Mutations in a minibinder designed against a bacterial RNA polymerase sigma factor

The binder covered a mostly helical surface of a bacterial RNA polymerase sigma factor, where methionine and tyrosine side chains and exposed backbone lay beside positively charged lysines and arginines. All structures were computed, and every judgment of binding came from a prediction of the interface rather than a measurement.

Target sequence: MQERDQRLRFEQLILPHLDAAYNLARWLTHNDQDAQDVVQEAYLRAFRFFHGFRGGDSRAWLLTIVRNTCYSWLQQRQTDELTVPFQEELHDVGTEALDPEVLHLHSSDQQRLREALETLPVEFREVIILRELEELSYKEISGIAHVPMGTVMSRLARGRKWLQRYLTAHMNEEE

Starting binder, 66 residues: MKEEIMRLADEILELAEEGDKESARRAEELYDEIVEKVNDVDFTDEDDKRLARASGAAFVSFLEYA

The predicted pose of the binder on its target:
């Protein structure tokens, strides 16, 4: 009886936020497949841990699990980056994965933004994604990232300036 | 403390509307002051939205004028 009520409550509280979960995973990973895999694992973890959910902000609770799942994924993938360090002339780790036809379509602006975000340390990147793309409050971001609000606000300011500098430098190279 | 932080946020919004380099730099200084003070204060959702508006306005002003 309580299991059925828990399942229904989980569906009511968590399912409305799966788009936010995917968006976070998509920007913290490098492609749609990895983002889908991360979200699937995060969903399973969220369901398993739902007994510990005391109520409150279910969106922030879910995104905390998604964020932690992304970090585990990144740690497992970092061994693939040990063969050759990226040179400062190289701006995109996913160049071989890019479809030339996709680059000529609307997605070219998003790919340029993704490339810029990948130059940031993940701690800065997550705060920018959570604030600017998912419109979470600073208090919610503080809880998700496990840092004080002042750290959230500082990382936003520094990350925004870094992105502006990066994009301006690379746009000037194109004209 | 909270009242001071919100007064700083409102001042940032006013400075962003001035539209010059000195005002943009001053807004950034006020933002840094908020960052130093915000950790020990409990905010409502509305307060958080006001802080976010001030943060965005300071950044846009920085892009345009500083």
């Amino acid at each position: 009886m309580q299991e059925r009520d828990q399942r229904l409550r989980f569906e009511q509280l968590i399912l409305p936020h799966l788009d936010a979960a995917y968006n976070l995973a998509r920007w913290l990973t490098h492609n749609d497949q990895d983002a889908q895999d991360v979200v699937q694992e995060a969903y399973l973890r969220a369901f398993r841990f739902f007994h510990g959910f005391r109520g409150g902000d279910s969106r922030a609770w879910l995104l905390t699990i998604v964020r932690n799942t992304c970090y585990s994924w990144l740690q497992q993938r970092q061994t693939d980056e040990l063969t050759v360090p990226f040179q400062e002339e190289l701006h995109d780790v996913g160049t071989e994965a890019l479809d030339p036809e996709v680059l000529h379509l609307h997605s070219s602006d998003q790919q340029r933004l993704r490339e810029a975000l990948e130059t940031l340390p993940v701690e800065f990147r997550e705060v920018i994604i959570l604030r600017e793309l998912e419109e979470l409050s600073y208090k919610e971001i503080s809880g998700i990232a496990h840092v004080p609000m002042g750290t959230v606000m500082s990382r936003l300011a520094r990350g925004r300036k870094w992105l502006q500098r990066y994009l301006t430098a690379h746009m000037n190279e194109e004209e | 403390m909270k009242e001071e932080i919100m007064r700083l946020a409102d001042e940032i919004l006013e400075l962003a509307e001035e539209g010059d380099k000195e005002s943009a730099r001053r807004a950034e200084e006020l933002y840094d002051e908020i960052v130093e003070k915000v950790n020990d204060v409990d905010f409502t959702d509305e307060d958080d939205k006001r802080l976010a508006r001030a943060s965005g306005a300071a950044f846009v002003s920085f892009l345009e004028y500083a």

The first mutant carried D48S in binder helix 3, where the aspartate had rested against target S137 and Y138 and hydrogen-bonded to the backbone of Y138 and K139. It underperformed the starting design in silico and could not be placed reliably on the target. Serine, shorter and uncharged, probably could not reproduce the carboxylate's hold on that backbone.

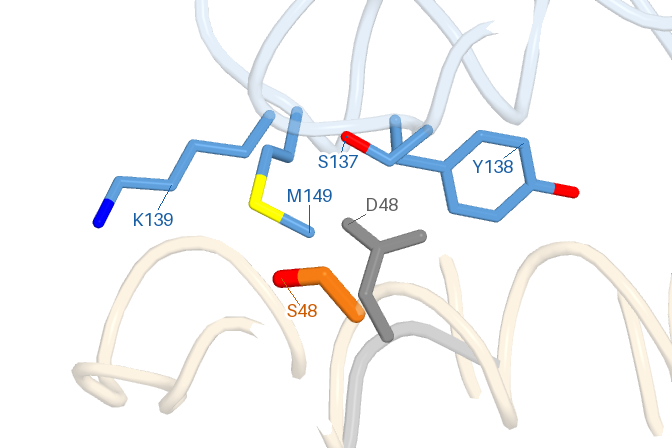
D48S beside target S137, Y138, K139 and M149, with the old side chain gray, the new one orange and target residues blue. These views use one predicted model apiece and draw its polar contacts as dashes; the text goes by what most predictions agree on, which may be fewer bonds.

N39L changed a binder loop residue that had hydrogen-bonded to the backbone of target G150. This mutant also underperformed, and its binding mode was uncertain. A leucine side chain cannot form hydrogen bonds, which may explain the loss.

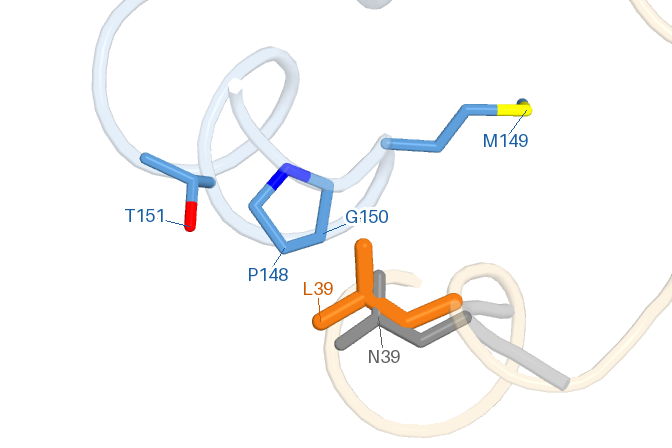
N39L laid onto the earlier design's pose, near target P148, M149, G150 and T151.

In binder helix 2, V38L enlarged a valine that had nestled against target M149 and M153. The result underperformed the starting design by a wide margin, with no dependable placement. Both residues are hydrophobic, so leucine's greater length and different branching were the likely cause.

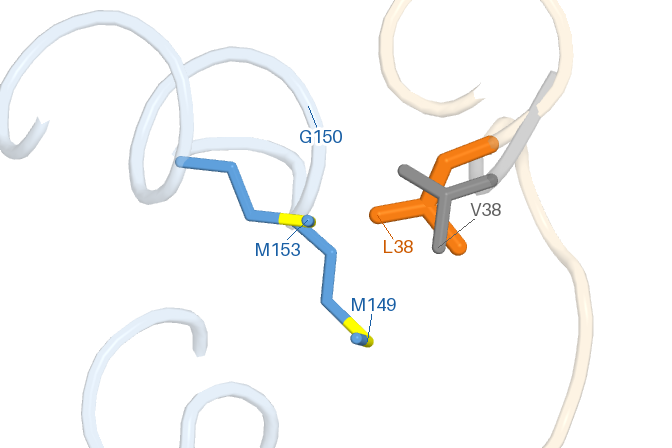
V38L laid onto the earlier design's pose, near target M149, G150 and M153.

D42G removed a binder loop side chain that had formed a salt bridge with target K139. In silico, the mutant underperformed severely, and no trustworthy complex emerged. Loss of the charge pair, added flexibility from glycine, or both could have been responsible.

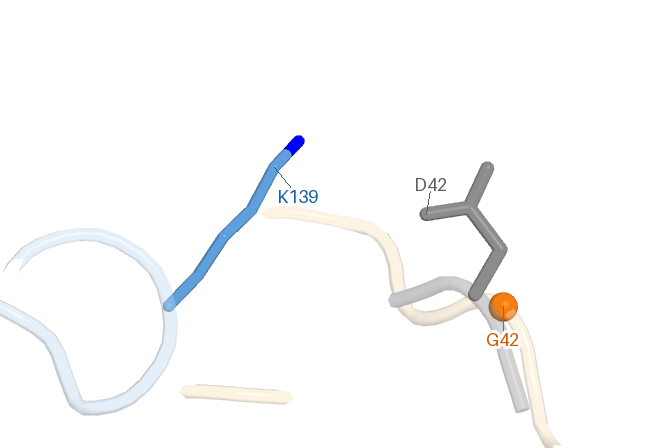
D42G beside target K139.

The next mutant combined I34M, V35T, F43H and D48I. Binder I34 had touched target M153, V35 had touched G150 and M153, F43 had lain against M149, and D48 had held the target segment from S137 to K139. The combination greatly underperformed the starting design and left the binder's position unresolved. Isoleucine could not have kept the aspartate's side-chain hydrogen bonds, but the loss could not be assigned to any one mutation.

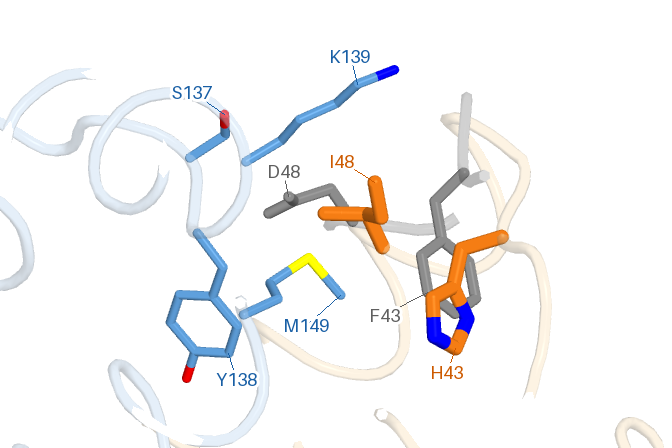
D48I and F43H beside target S137, Y138, K139 and M149.

D48F placed an aromatic ring where the binder's aspartate had bonded to the backbone of target Y138 and K139. It underperformed heavily, again without a reliable pose, and the starting design remained the best design so far. Phenylalanine presumably fared worse than serine because it offered no side-chain hydrogen bonding and also added bulk close to the target backbone.

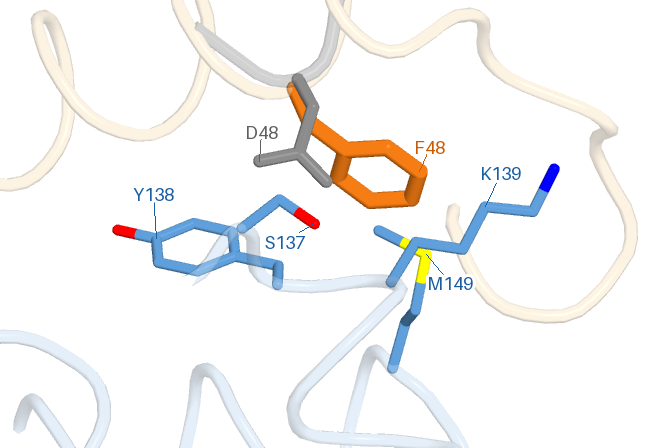
D48F laid onto the earlier design's pose, near target S137, Y138, K139 and M149.

A52M lengthened a residue in binder helix 3 that had contacted only target Y138. The mutant outperformed the starting design in silico and became the best design so far. Methionine kept the Y138 contact and also reached target R131 and S137, suggesting that its long, flexible chain covered surface that alanine had left open.

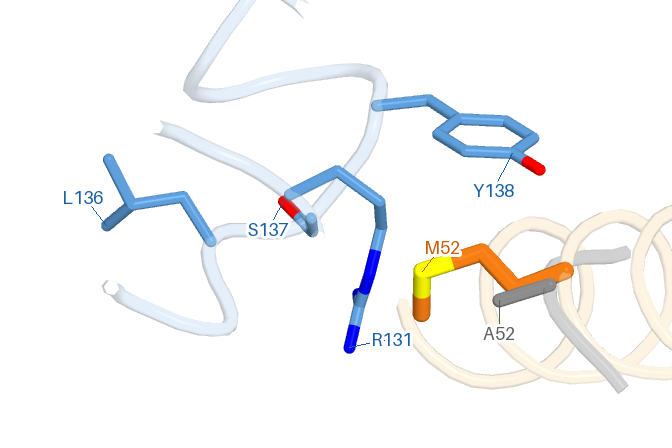
A52M beside target R131, L136, S137 and Y138.

On that background, N39D, D42E and G56S were combined with the reversion M52A. Binder N39 had touched target P148 and bonded to the G150 backbone, while D42 no longer had a stable partner. Binder M52 had spanned target R131, S137 and Y138, and G56 had only grazed R160. This mutant underperformed, so the A52M design was retained.

In the mutant's model the binder shifted. Its D39 and E42 made no lasting contacts, A52 touched target R131 and Y138, and S56 hydrogen-bonded to target R131 and E132. Binder Y31, D32 and F59 gained interactions with target Y138, K161 and E132, respectively, while binder E28, I34 and V35 lost theirs with K161, M153 and G150. The new contacts apparently did not make up for the old, although no single mutation could be blamed.

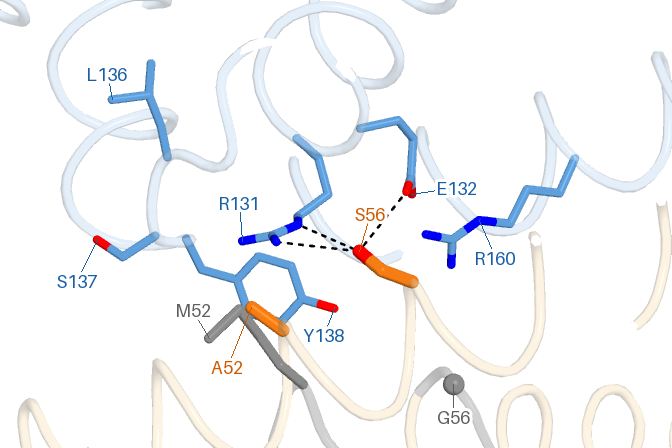
M52A and G56S beside target R131, E132, L136, S137, Y138 and R160.

G56D put an acidic side chain on binder helix 3, where glycine had scarcely reached target R160. It outperformed the A52M design in silico and was carried forward. The aspartate formed a salt bridge with R160, a plausible source of the gain, and replacing glycine may also have steadied the helix.

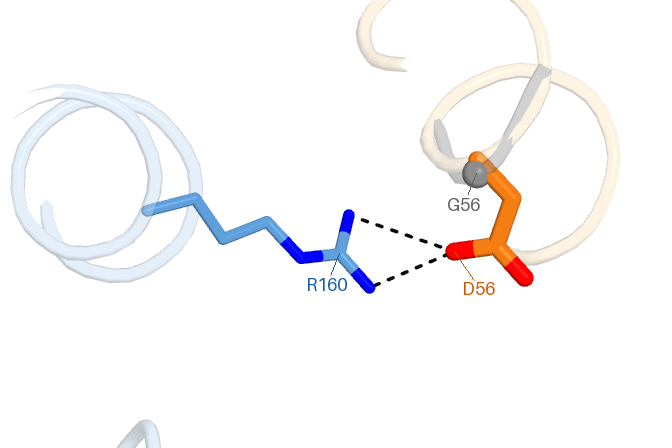
G56D beside target R160.

M1P, E28D, S55A and F62Y were then introduced together. Binder M1 had made no regular contact, E28 had formed a salt bridge with target K161, S55 had hydrogen-bonded to target Y138 and R160, and F62 had leaned on K161. Together they outperformed the best design so far, and all were kept. P1 remained out of steady contact, D28 preserved the salt bridge, and Y62 still lay against K161. A55 gave up the serine's hydrogen bonds and packed against Y138. A small, helix-favoring nonpolar residue may suit that spot beside the ring, but its contribution was not isolated.

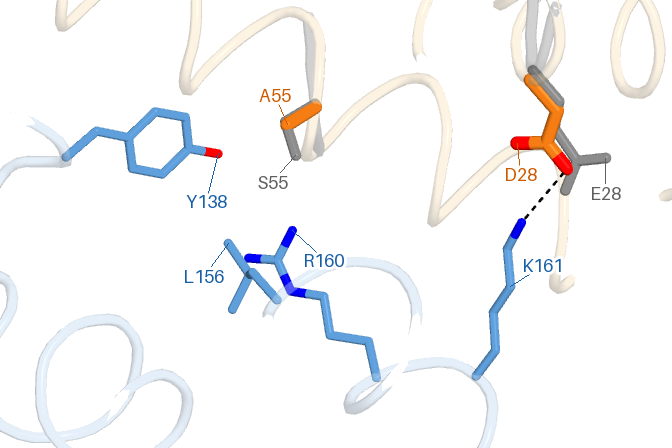
S55A and E28D beside target Y138, L156, R160 and K161.

D40G altered a binder loop residue with no persistent target contact. The mutant performed about the same in silico as the best design so far and was not adopted. Glycine likewise found no partner, consistent with a position that contributed little to the interface.

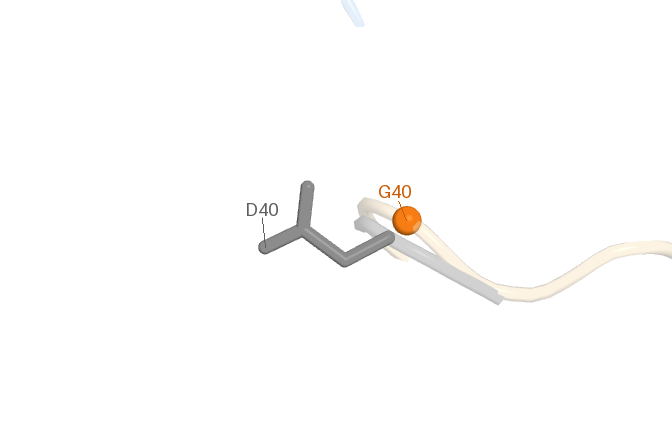
D40G, with no target residue close enough to be drawn.

In binder helix 2, I34K introduced a charge where isoleucine had packed against target M153. It underperformed the best design so far by a large margin. Lysine only brushed M153, and binder A55 lost its contact with target Y138. The methionine probably needed a nonpolar neighbor here, and the disturbance appeared to extend to helix 3.

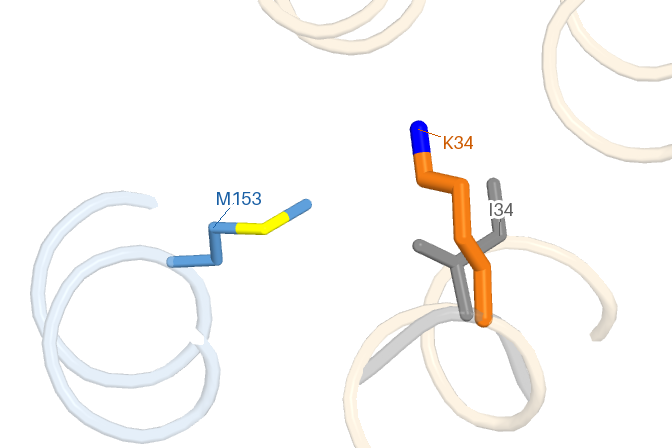
I34K beside target M153, with the old binder laid onto the new pose.

V38E placed a carboxylate where the binder's valine had met target M149 and M153. This mutant underperformed sharply in silico, and its position on the target could not be established. Burying a charge between methionines without a compensating partner would be expected to be costly.

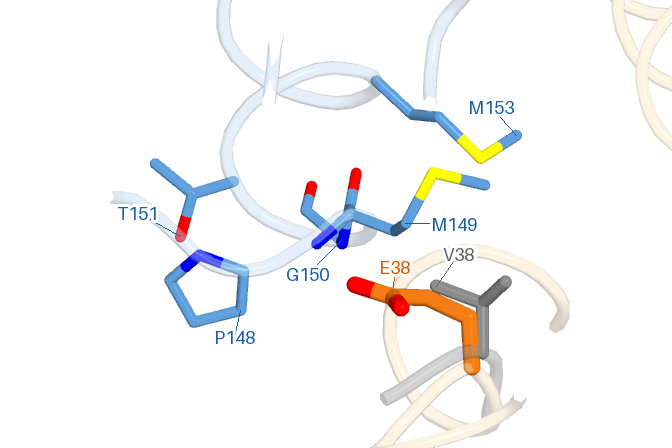
V38E laid onto the earlier design's pose, near target P148, M149, G150, T151 and M153.

V38L was tried again, now in the best design so far, whose valine still touched target M149 and M153. It underperformed, though by less than it had in the starting design. This time a pose was resolved, with leucine against M149 and G150 but no longer M153. Binder V35 lost its packing on G150, and N39 lost its hydrogen bond to that residue's backbone. The larger side chain seemed to displace its neighbors, so both the leucine and glutamate results pointed to a site suited to a compact hydrophobic residue.

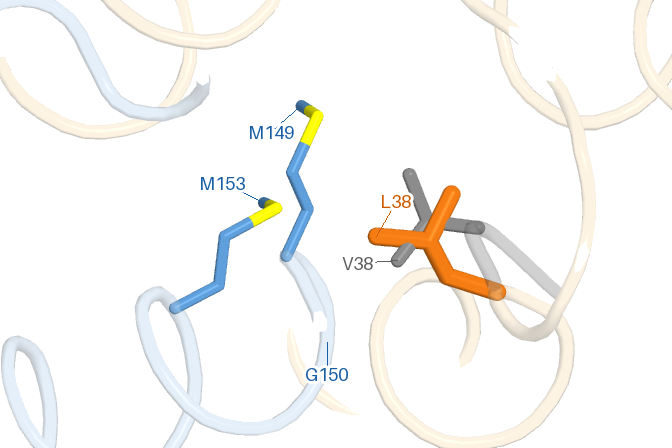
V38L beside target M149, G150 and M153.

L51F substituted an aromatic ring for a leucine in binder helix 3 that had rested on target Y138. In silico it underperformed, and leucine was retained. Phenylalanine still touched Y138, and binder D48 gained a hydrogen bond to target S137, so the contacts did not explain the result.

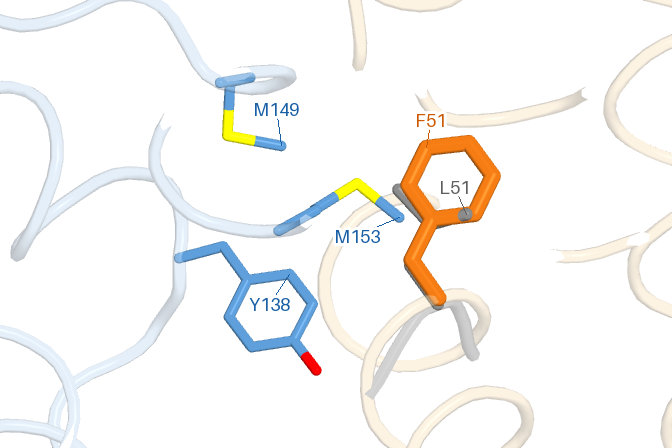
L51F beside target Y138, M149 and M153.

The best design overall carried M1P, E28D, A52M, S55A, G56D and F62Y. It far outperformed the starting design in silico, and its interface was predicted with confidence. In this model, target K139 formed a salt bridge with binder D45 rather than D42, and a hydrogen bond with the backbone of binder F43.

Final binder: PKEEIMRLADEILELAEEGDKESARRADELYDEIVEKVNDVDFTDEDDKRLMRAADAAFVSYLEYA

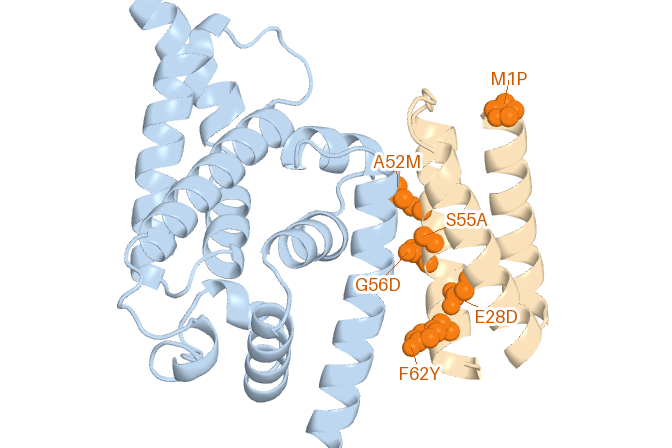
The whole final complex, with the target pale blue, the binder pale orange and side chains that differ from the start as orange spheres.

Overall, the predictions favored a closely fitted nonpolar face supported by polar anchors. Target M149 and M153 were covered by binder Y31, I34, V35, V38 and F43, with a hydrophobic residue preferred at 34 and the compact valine at 38. Around target Y138, they favored leucine over phenylalanine at binder position 51 and the longer methionine over alanine at 52, and they accommodated alanine at 55. Exposed target backbone was best met by hydrogen-bonding side chains: binder D48 at Y138 and K139, and binder N39 at G150.

The favored design paired the target's basic residues with aspartates, at binder position 56 for R160, 28 for K161 and 45 for K139, although only D56 was tested alone. Binder F59, Y62 and L63 added packing along target R160, K161 and Q164. The predictions argued against lysine at binder position 34, charge or extra bulk at 38, nonpolar replacements at 39 or 48, serine at 48, and glycine at 42.